The target is adenosylcobinamide kinase from Sulfoacidibacillus.

Target sequence: MHLVIGGARSGKTAYAERVALATAERLQVPVTYIATGIALDAEMEARIARHQEARAREFLLCEFPRHLHENLAALDEREHGVLLIDCLSTYLGTLSYDLGDTSSEAMLFDAGMQLIEEIKRYPFPVVVVTTEVGMGIVPLYESARVYRDALGRVNAHFAEMATDVTWLMSGIALALKRNGDLSPCCEIWPMPR

Starting binder: MTKDYRERKKEQKKALKRIVKQAKKDFKKAYKAAKGKKSKEKLEKEYAAFLLWASIQMDMLNN

A model of the two together, with the target as the first chain:
Amino acid sequence: MHLVIGGARSGKTAYAERVALATAERLQVPVTYIATGIALDAEMEARIARHQEARAREFLLCEFPRHLHENLAALDEREHGVLLIDCLSTYLGTLSYDLGDTSSEAMLFDAGMQLIEEIKRYPFPVVVVTTEVGMGIVPLYESARVYRDALGRVNAHFAEMATDVTWLMSGIALALKRNGDLSPCCEIWPMPR
Amino acid sequence: MTKDYRERKKEQKKALKRIVKQAKKDFKKAYKAAKGKKSKEKLEKEYAAFLLWASIQMDMLNN
């Protein structure tokens, strides 16, 4: 797995698209864009489904705003090839909103761990986009703090499992991890457990 | 990402902005009409959760 992490408008999606396309071209397999955003217009969803084209430079499209790990488990990998999941933060955000007052850090964390297990089972490379959330103002409401803290934990576990980690900072791509190894300018700082 | 999906994201941004604008109006009206501190606190909590969700969707639609 290649984890691509950054803030809003960092260029993380564009970077992840290039990685997924280059990887799929090298392996000579399809590439599928997995959108986790909520569709606000069903007519536009139907239009996209009718106009999808199979080209080496174009993504197949799957829309999985909910039940992401179940939908991943059901994919035929020969038809979908390399996956680009855009994005983990949106998926967990929708899950948190759906759960309402019953939402907890533990429930959101467990959903993230279920995704890790399905990604580990998938036989082609997977590129995952996520949002860095630790650099903002402390949220006023508990639901926002729970979401931020859960996503921070999930992102850390994804980065640990990933063979490649790229940080997008203001349009600059920094390789934190490549082929299972930290980049020469990086080190793990031992964290208290 | 396909050309059609990029155009869809632009329309989704417009739709999301309209939904947020309407939700603000609905919240202000409901908040003014609400009786008691507990009812007002419930409305504030629900509105904050909606705004968080909407901000997450907007961030995805921008990149």

Every structure and binding effect here was predicted by computation, and none was measured experimentally.

Trial 1 put methionine in place of binder Glu44, which grazed target Tyr141, and arginine in place of Lys45, which formed a salt bridge with target Asp101. Predicted binding was essentially unchanged, so the starting design remained the running best. Both new side chains only brushed the target, suggesting the lost bridge mattered little.

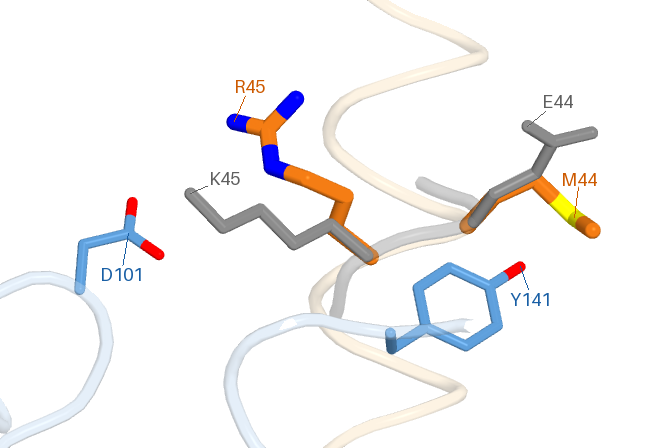
Methionine at 44 and arginine at 45 near target Asp101 and Tyr141, with old side chains gray, new ones orange and target residues blue. The close-ups each come from a single predicted structure, whose polar contacts are dashed; some don't hold up in repeat predictions, and the text doesn't count them.

Trial 2 tried methionine in place of binder Arg8, which bridged to target Glu45 and Glu63, and isoleucine in place of Met60, which lay against target Gly37, Cys87 and Thr90. The variant was a poorer predicted binder, with no reliable pose. Methionine cannot form salt bridges, but either swap could be responsible.

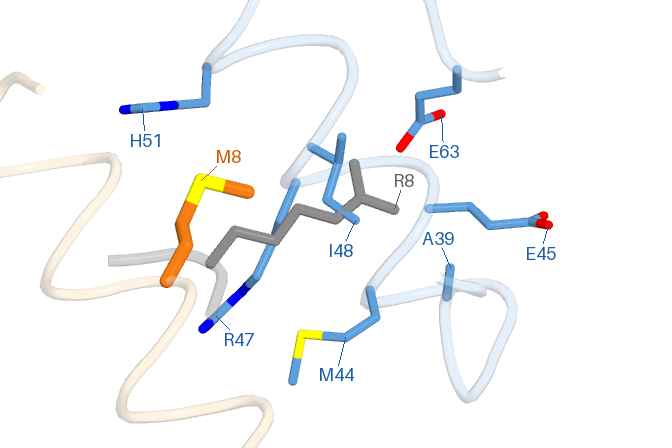
Methionine in place of Arg8, with target Glu45, Ile48 and Glu63.

Trial 3 introduced tyrosine in place of binder Glu11, which rested on target Met44, and aspartate in place of Asn63, which skimmed target Arg9, Thr13 and Asp86. A large predicted gain made this the running best. Tyr11 spread over target Leu40, Met44, Arg47 and Ile48, while Asp63 formed a salt bridge with target Lys12 and a hydrogen bond to the Arg9 backbone. A carboxylate plausibly suits that positively charged site, though either swap may have contributed.

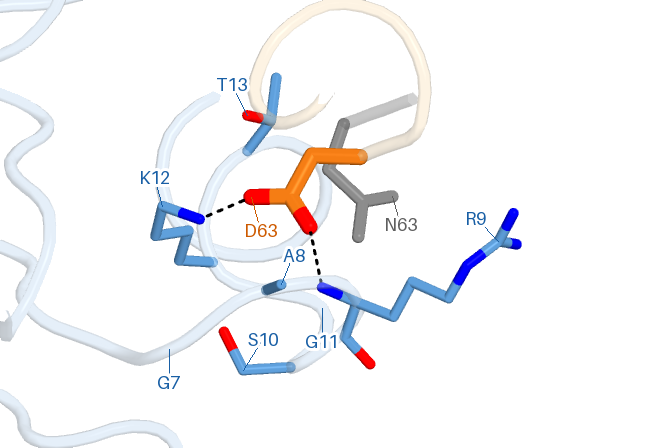
Aspartate in place of Asn63, beside target residues Gly7 through Thr13.

Trial 4 placed glutamate in place of binder Asp4, which touched target Arg57, and asparagine in place of Asp63, the partner of target Lys12. Predicted binding was reduced. Glu4 found a salt bridge to target Arg55, but Asn63 made only a hydrogen bond to Lys12. Losing the charge at 63 may have outweighed the new bridge.

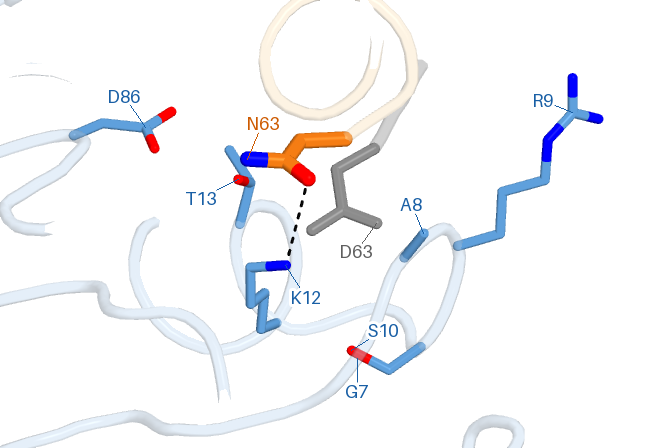
Asparagine in place of Asp63, near target Arg9, Lys12 and Asp86.

Trial 5 used serine in place of binder Thr2, which contacted target Glu17 and Glu58, and tyrosine in place of Asp4, next to target Arg57. The pair came out ahead in the prediction and became the running best. Ser2 made little contact, whereas Tyr4 lay across target Ile48, Gln52 and Arg57. The broad ring is the likelier contributor, since it can cover both hydrophobic side chains and the carbon stems of polar ones.

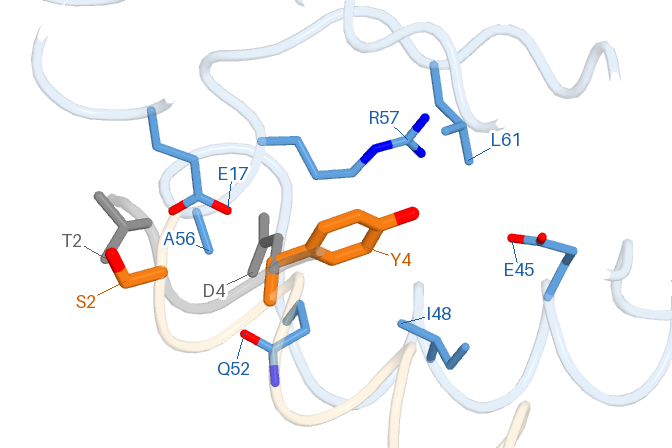
Serine at 2 and tyrosine at 4, with target Glu17, Ile48, Gln52 and Arg57.

Trial 6 tested alanine in place of binder Leu16, at the fringe of target Ile38, and serine in place of Asp63, which bonded to the target loop around Arg9 and to Lys12. The calculation disfavored it. Ala16 stayed marginal, and Ser63 merely leaned on Lys12, so the missing polar bonds probably explain the loss.

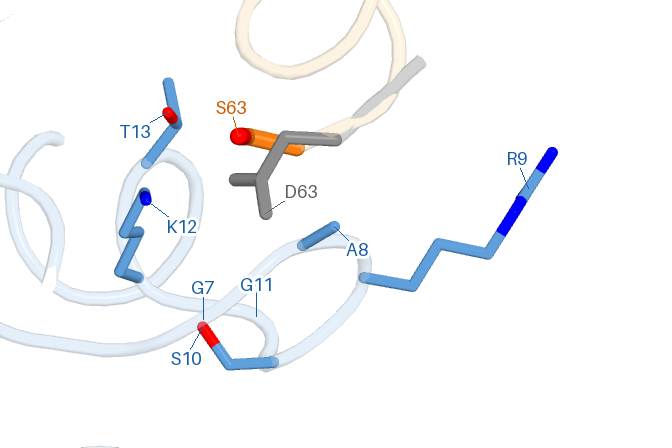
Serine in place of Asp63, with target Arg9, Ser10, Lys12 and Thr13.

Trial 7 had tryptophan in place of binder Tyr4, which covered target Ile48, Gln52 and Arg57, and glutamate in place of Tyr11, which covered target Leu40, Met44 and Ile48. Predicted binding held about level, and neither swap was kept. Trp4 reached target Tyr33, Phe59 and Leu61, and Glu11 bridged to target Arg47. Unless the effects cancelled, another aromatic serves at 4, and Asp63 supplied much of the gain in trial 3.

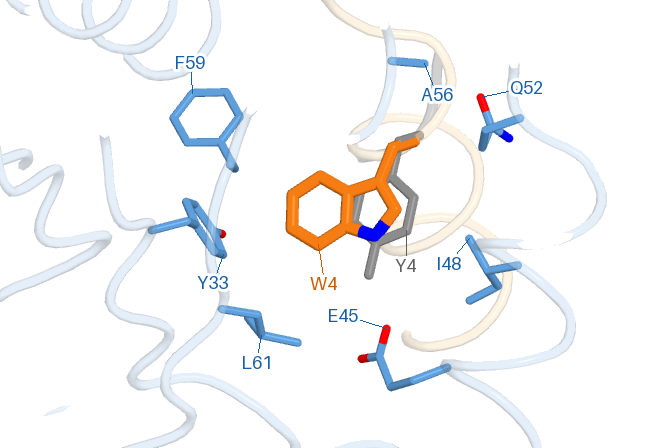
Tryptophan in place of Tyr4, among target Tyr33, Gln52, Phe59 and Leu61.

Trial 8 brought lysine in place of binder Phe50, which sat on target Tyr97, and serine in place of Met60, by then against target Lys12, Cys87 and Thr90. Predicted binding improved, giving a new running best. Lys50 still met Tyr97, while Ser60 hardly reached target Asp86, Cys87 and Thr90. A small polar residue may fit more easily there, but the contacts offer no clear explanation.

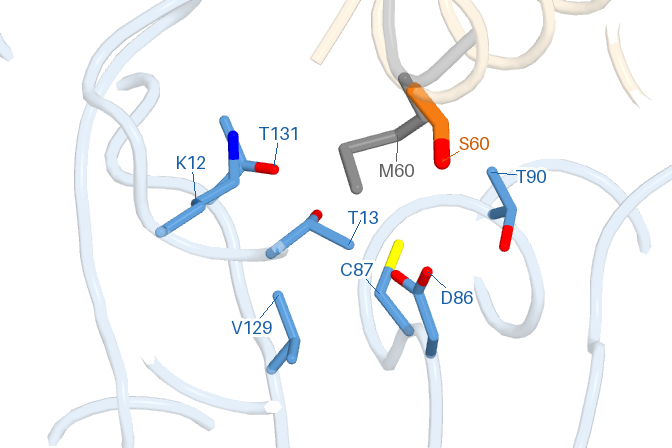
Serine in place of Met60, near target Asp86, Cys87 and Thr90.

Trial 9 set serine in place of binder Tyr11, on the target's Leu40, Met44 and Ile48 patch, and arginine in place of Lys50, on target Tyr97. The prediction barely moved, and the running best stood. Ser11 still touched Leu40 and Met44, and Arg50 retained Tyr97. Again, the ring at 11 looked dispensable.

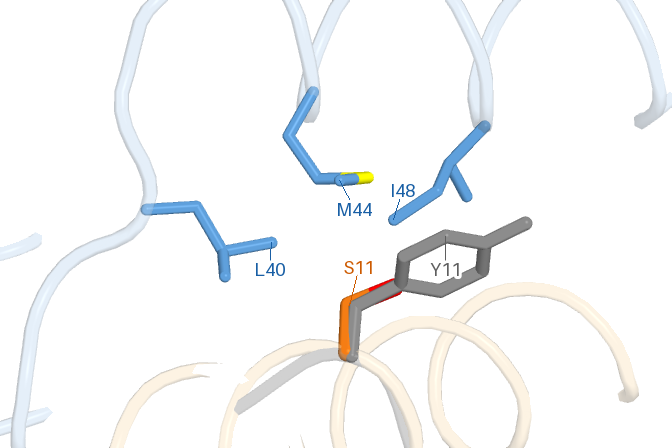
Serine in place of Tyr11, facing target Leu40, Met44 and Ile48.

Trial 10 put lysine in place of binder Tyr4, which now also hydrogen-bonded to target Glu45, and methionine in place of Leu16, just within reach of target Ile38. The result was a predicted loss. Met16 settled against Ile38, but Lys4 kept only Gln52 and brought its positive charge near target Arg57. Repulsion and lost ring packing are plausible causes.

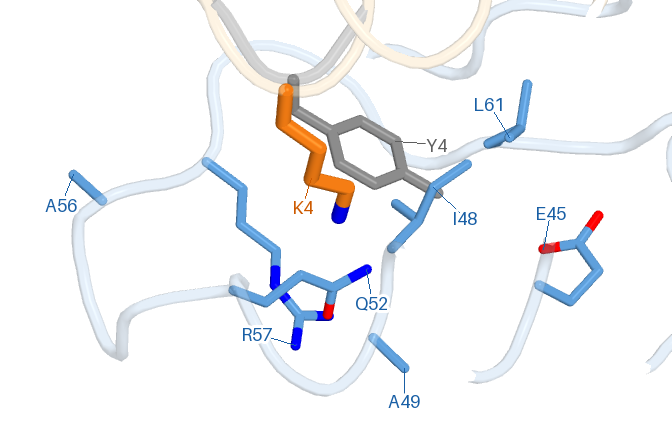
Lysine in place of Tyr4, with target Glu45, Ile48, Gln52 and Arg57.

Trial 11 tried valine in place of binder Leu16, near target Ile38, and isoleucine in place of Asp63, which held target Lys12 and the Arg9 backbone. It came out behind in the prediction. Val16 made contact with Ile38, and Ile63 rested on target Thr13. A hydrocarbon side chain cannot replace aspartate's polar bonds, which likely cost more than Val16 added.

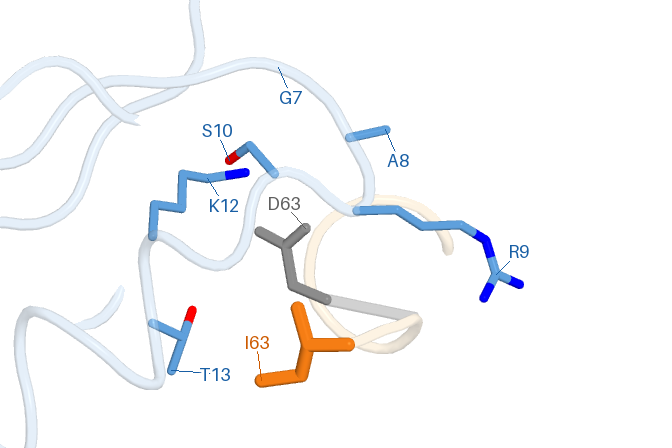
Isoleucine in place of Asp63, beside target Arg9, Lys12 and Thr13.

Trial 12 introduced glycine in place of binder Tyr4, which engaged target Glu45, Ile48, Gln52 and Arg57, and proline in place of Leu52, which touched target Ala144. Predicted binding fell sharply. Gly4 only grazed target Glu53, while Pro52 met target Tyr141 and Ala144. Besides the lost ring, both residues tend to destabilize helices, and each sat in one.

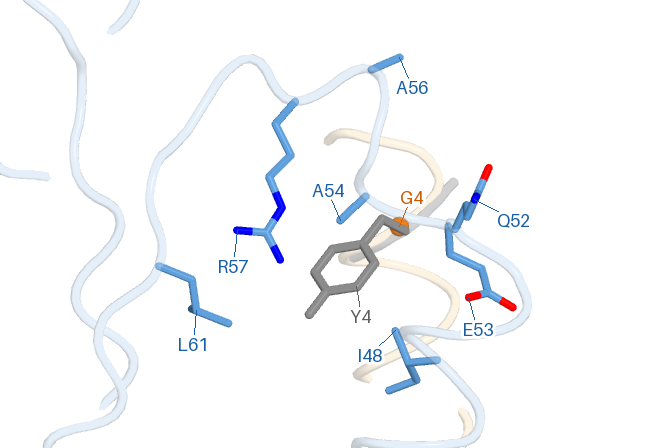
Glycine in place of Tyr4, with target Ile48, Gln52, Glu53 and Arg57.

Trial 13 used threonine in place of binder Glu7, which leaned on target Ile48, and lysine in place of Gln57, which hydrogen-bonded to target Thr94 and the Ile38 backbone. This was a much poorer predicted binder. Thr7 nearly lost Ile48. Lys57 kept Thr94 but exchanged the Ile38 bond for bonds to the target's Thr36 and Thr90 backbones. A charge may be costly among these neutral partners, though the contacts alone don't account for so large a drop.

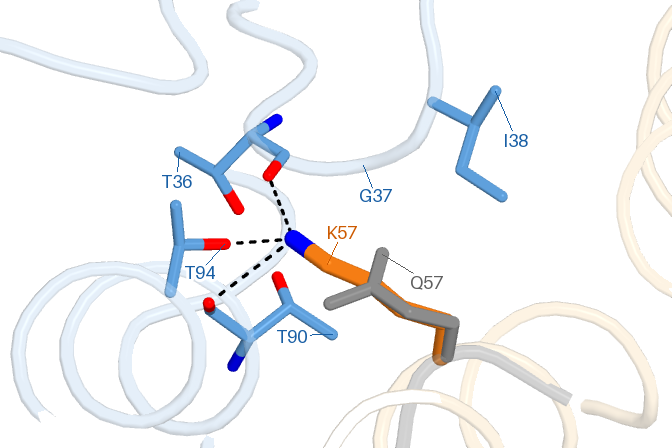
Lysine in place of Gln57, among target Thr36, Ile38, Thr90 and Thr94.

Trial 14 combined leucine in place of binder Tyr4, on target Ile48, Gln52 and Arg57, with asparagine in place of Arg8, which bridged target Glu45 and Glu63 and lay along Leu40, Ile48 and Leu61. The calculation strongly disfavored it. The pose shifted, with Leu4 on target His51, Gln52 and Arg55, and Asn8 touching only Ile48. Short, neutral asparagine probably could not anchor the first helix as arginine had, and the lost ring may have added to the damage.

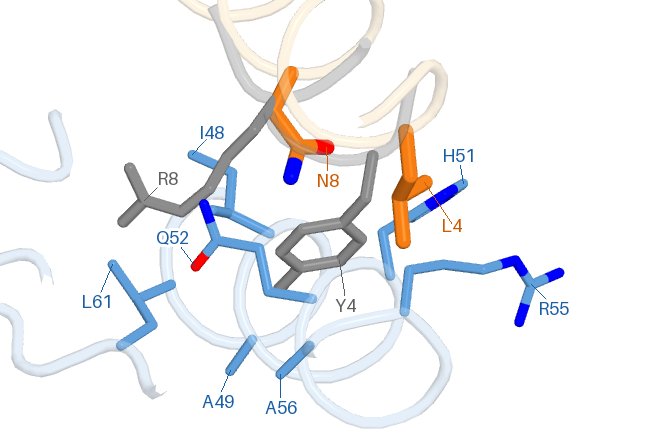
Leucine at 4 and asparagine at 8, with target Ile48, His51, Gln52 and Arg55.

Trial 15 tested glycine in place of binder Arg8, the partner of target Glu45 and Glu63, and aspartate in place of Gln57, bonded to target Ile38 and Thr94. A large predicted loss followed, and no trustworthy pose emerged. Each helix presumably lost a polar anchor, but their shares cannot be separated.

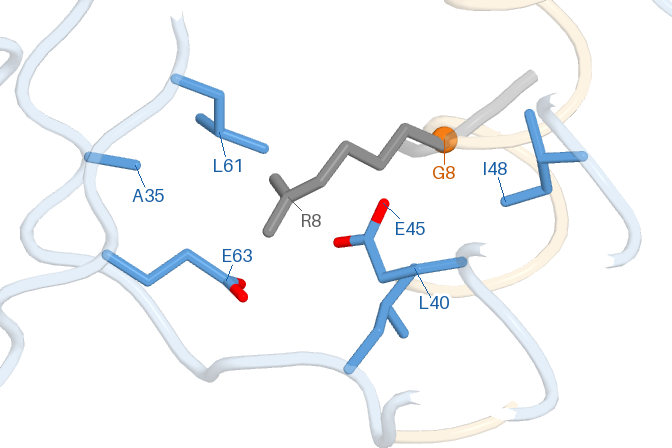
Glycine in place of Arg8, overlaid on the earlier pose with target Glu45, Ile48 and Glu63.

Trial 16 had isoleucine in place of binder Met1, which contacted target Glu17, Tyr33 and Phe59, and glutamate in place of Ala48, against target Tyr141. Predicted binding was about the same, so neither swap was carried forward. Ile1 kept only Glu17, including a hydrogen bond from its own backbone, and Glu48 stayed on Tyr141. Both positions appeared tolerant.

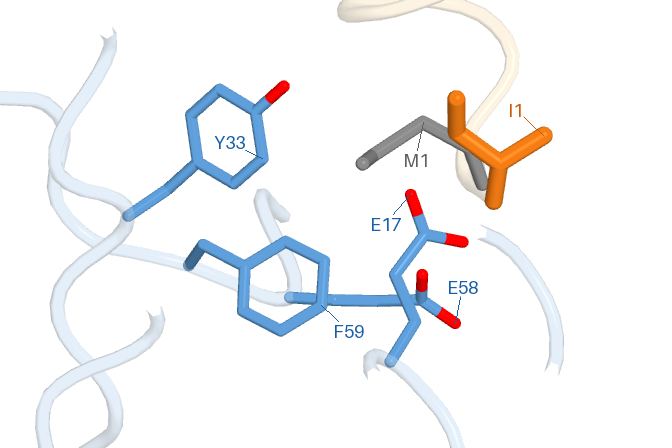
Isoleucine in place of Met1, near target Glu17, Tyr33 and Phe59.

Trial 17 put tyrosine in place of binder Gln12, which touched target Leu40 and bonded to the Ile38 backbone, and threonine in place of Asp63, paired with target Lys12. It came out far behind in the prediction. Tyr12 traded its backbone partner for target Glu63, and Thr63 bonded to target Thr13 without a salt bridge. The drop exceeded those with other replacements at 63, hinting that Tyr12 also hurt.

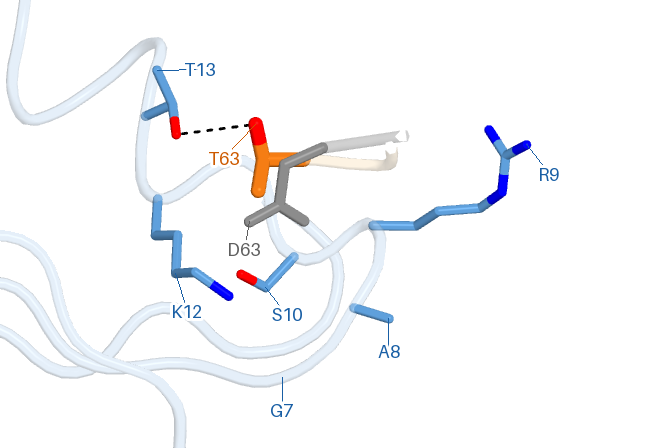
Threonine in place of Asp63, with target Arg9, Lys12 and Thr13.

The overall best came from trial 8, a far better predicted binder than the start, with a confidently modelled interface. It carried Ser2, Tyr4, Tyr11, Lys50, Ser60 and Asp63.

Final binder: MSKYYRERKKYQKKALKRIVKQAKKDFKKAYKAAKGKKSKEKLEKEYAAKLLWASIQMDSLND

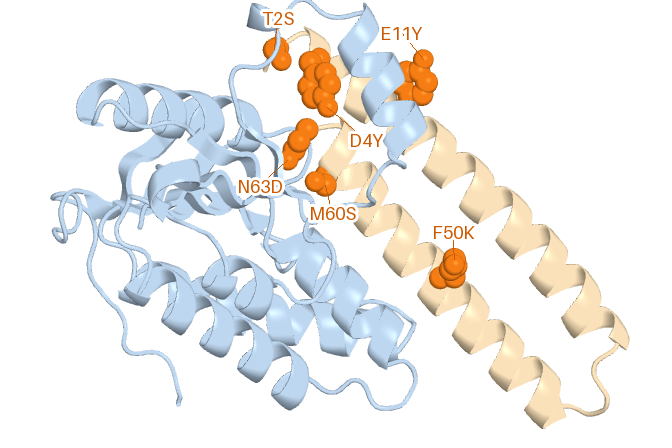
The final complex, with the target pale blue, the binder pale orange and changed side chains as orange spheres.

For this target, the predictions favor an acidic residue at binder position 63, facing target Lys12 and the Arg9 backbone. On the first helix, they favor arginine at 8 for target Glu45 and Glu63, and an aromatic at 4 near target Gln52. Glutamines at 12 and 57 look worth keeping for their bonds to the target's Ile38 backbone. Binder Trp53 and Ile56, against target Tyr97 and Tyr147 respectively, also support the modelled interface but were never varied.

Binder positions 1, 11, 44, 45 and 48 seemed flexible, and the calculation favored lysine at 50 together with serine at 60. It disfavored designs with a neutral residue at 63, no arginine at 8, a charge at 57, lysine near target Arg57, or glycine and proline within the helices. Because swaps always came in pairs, each single-position preference remains an inference.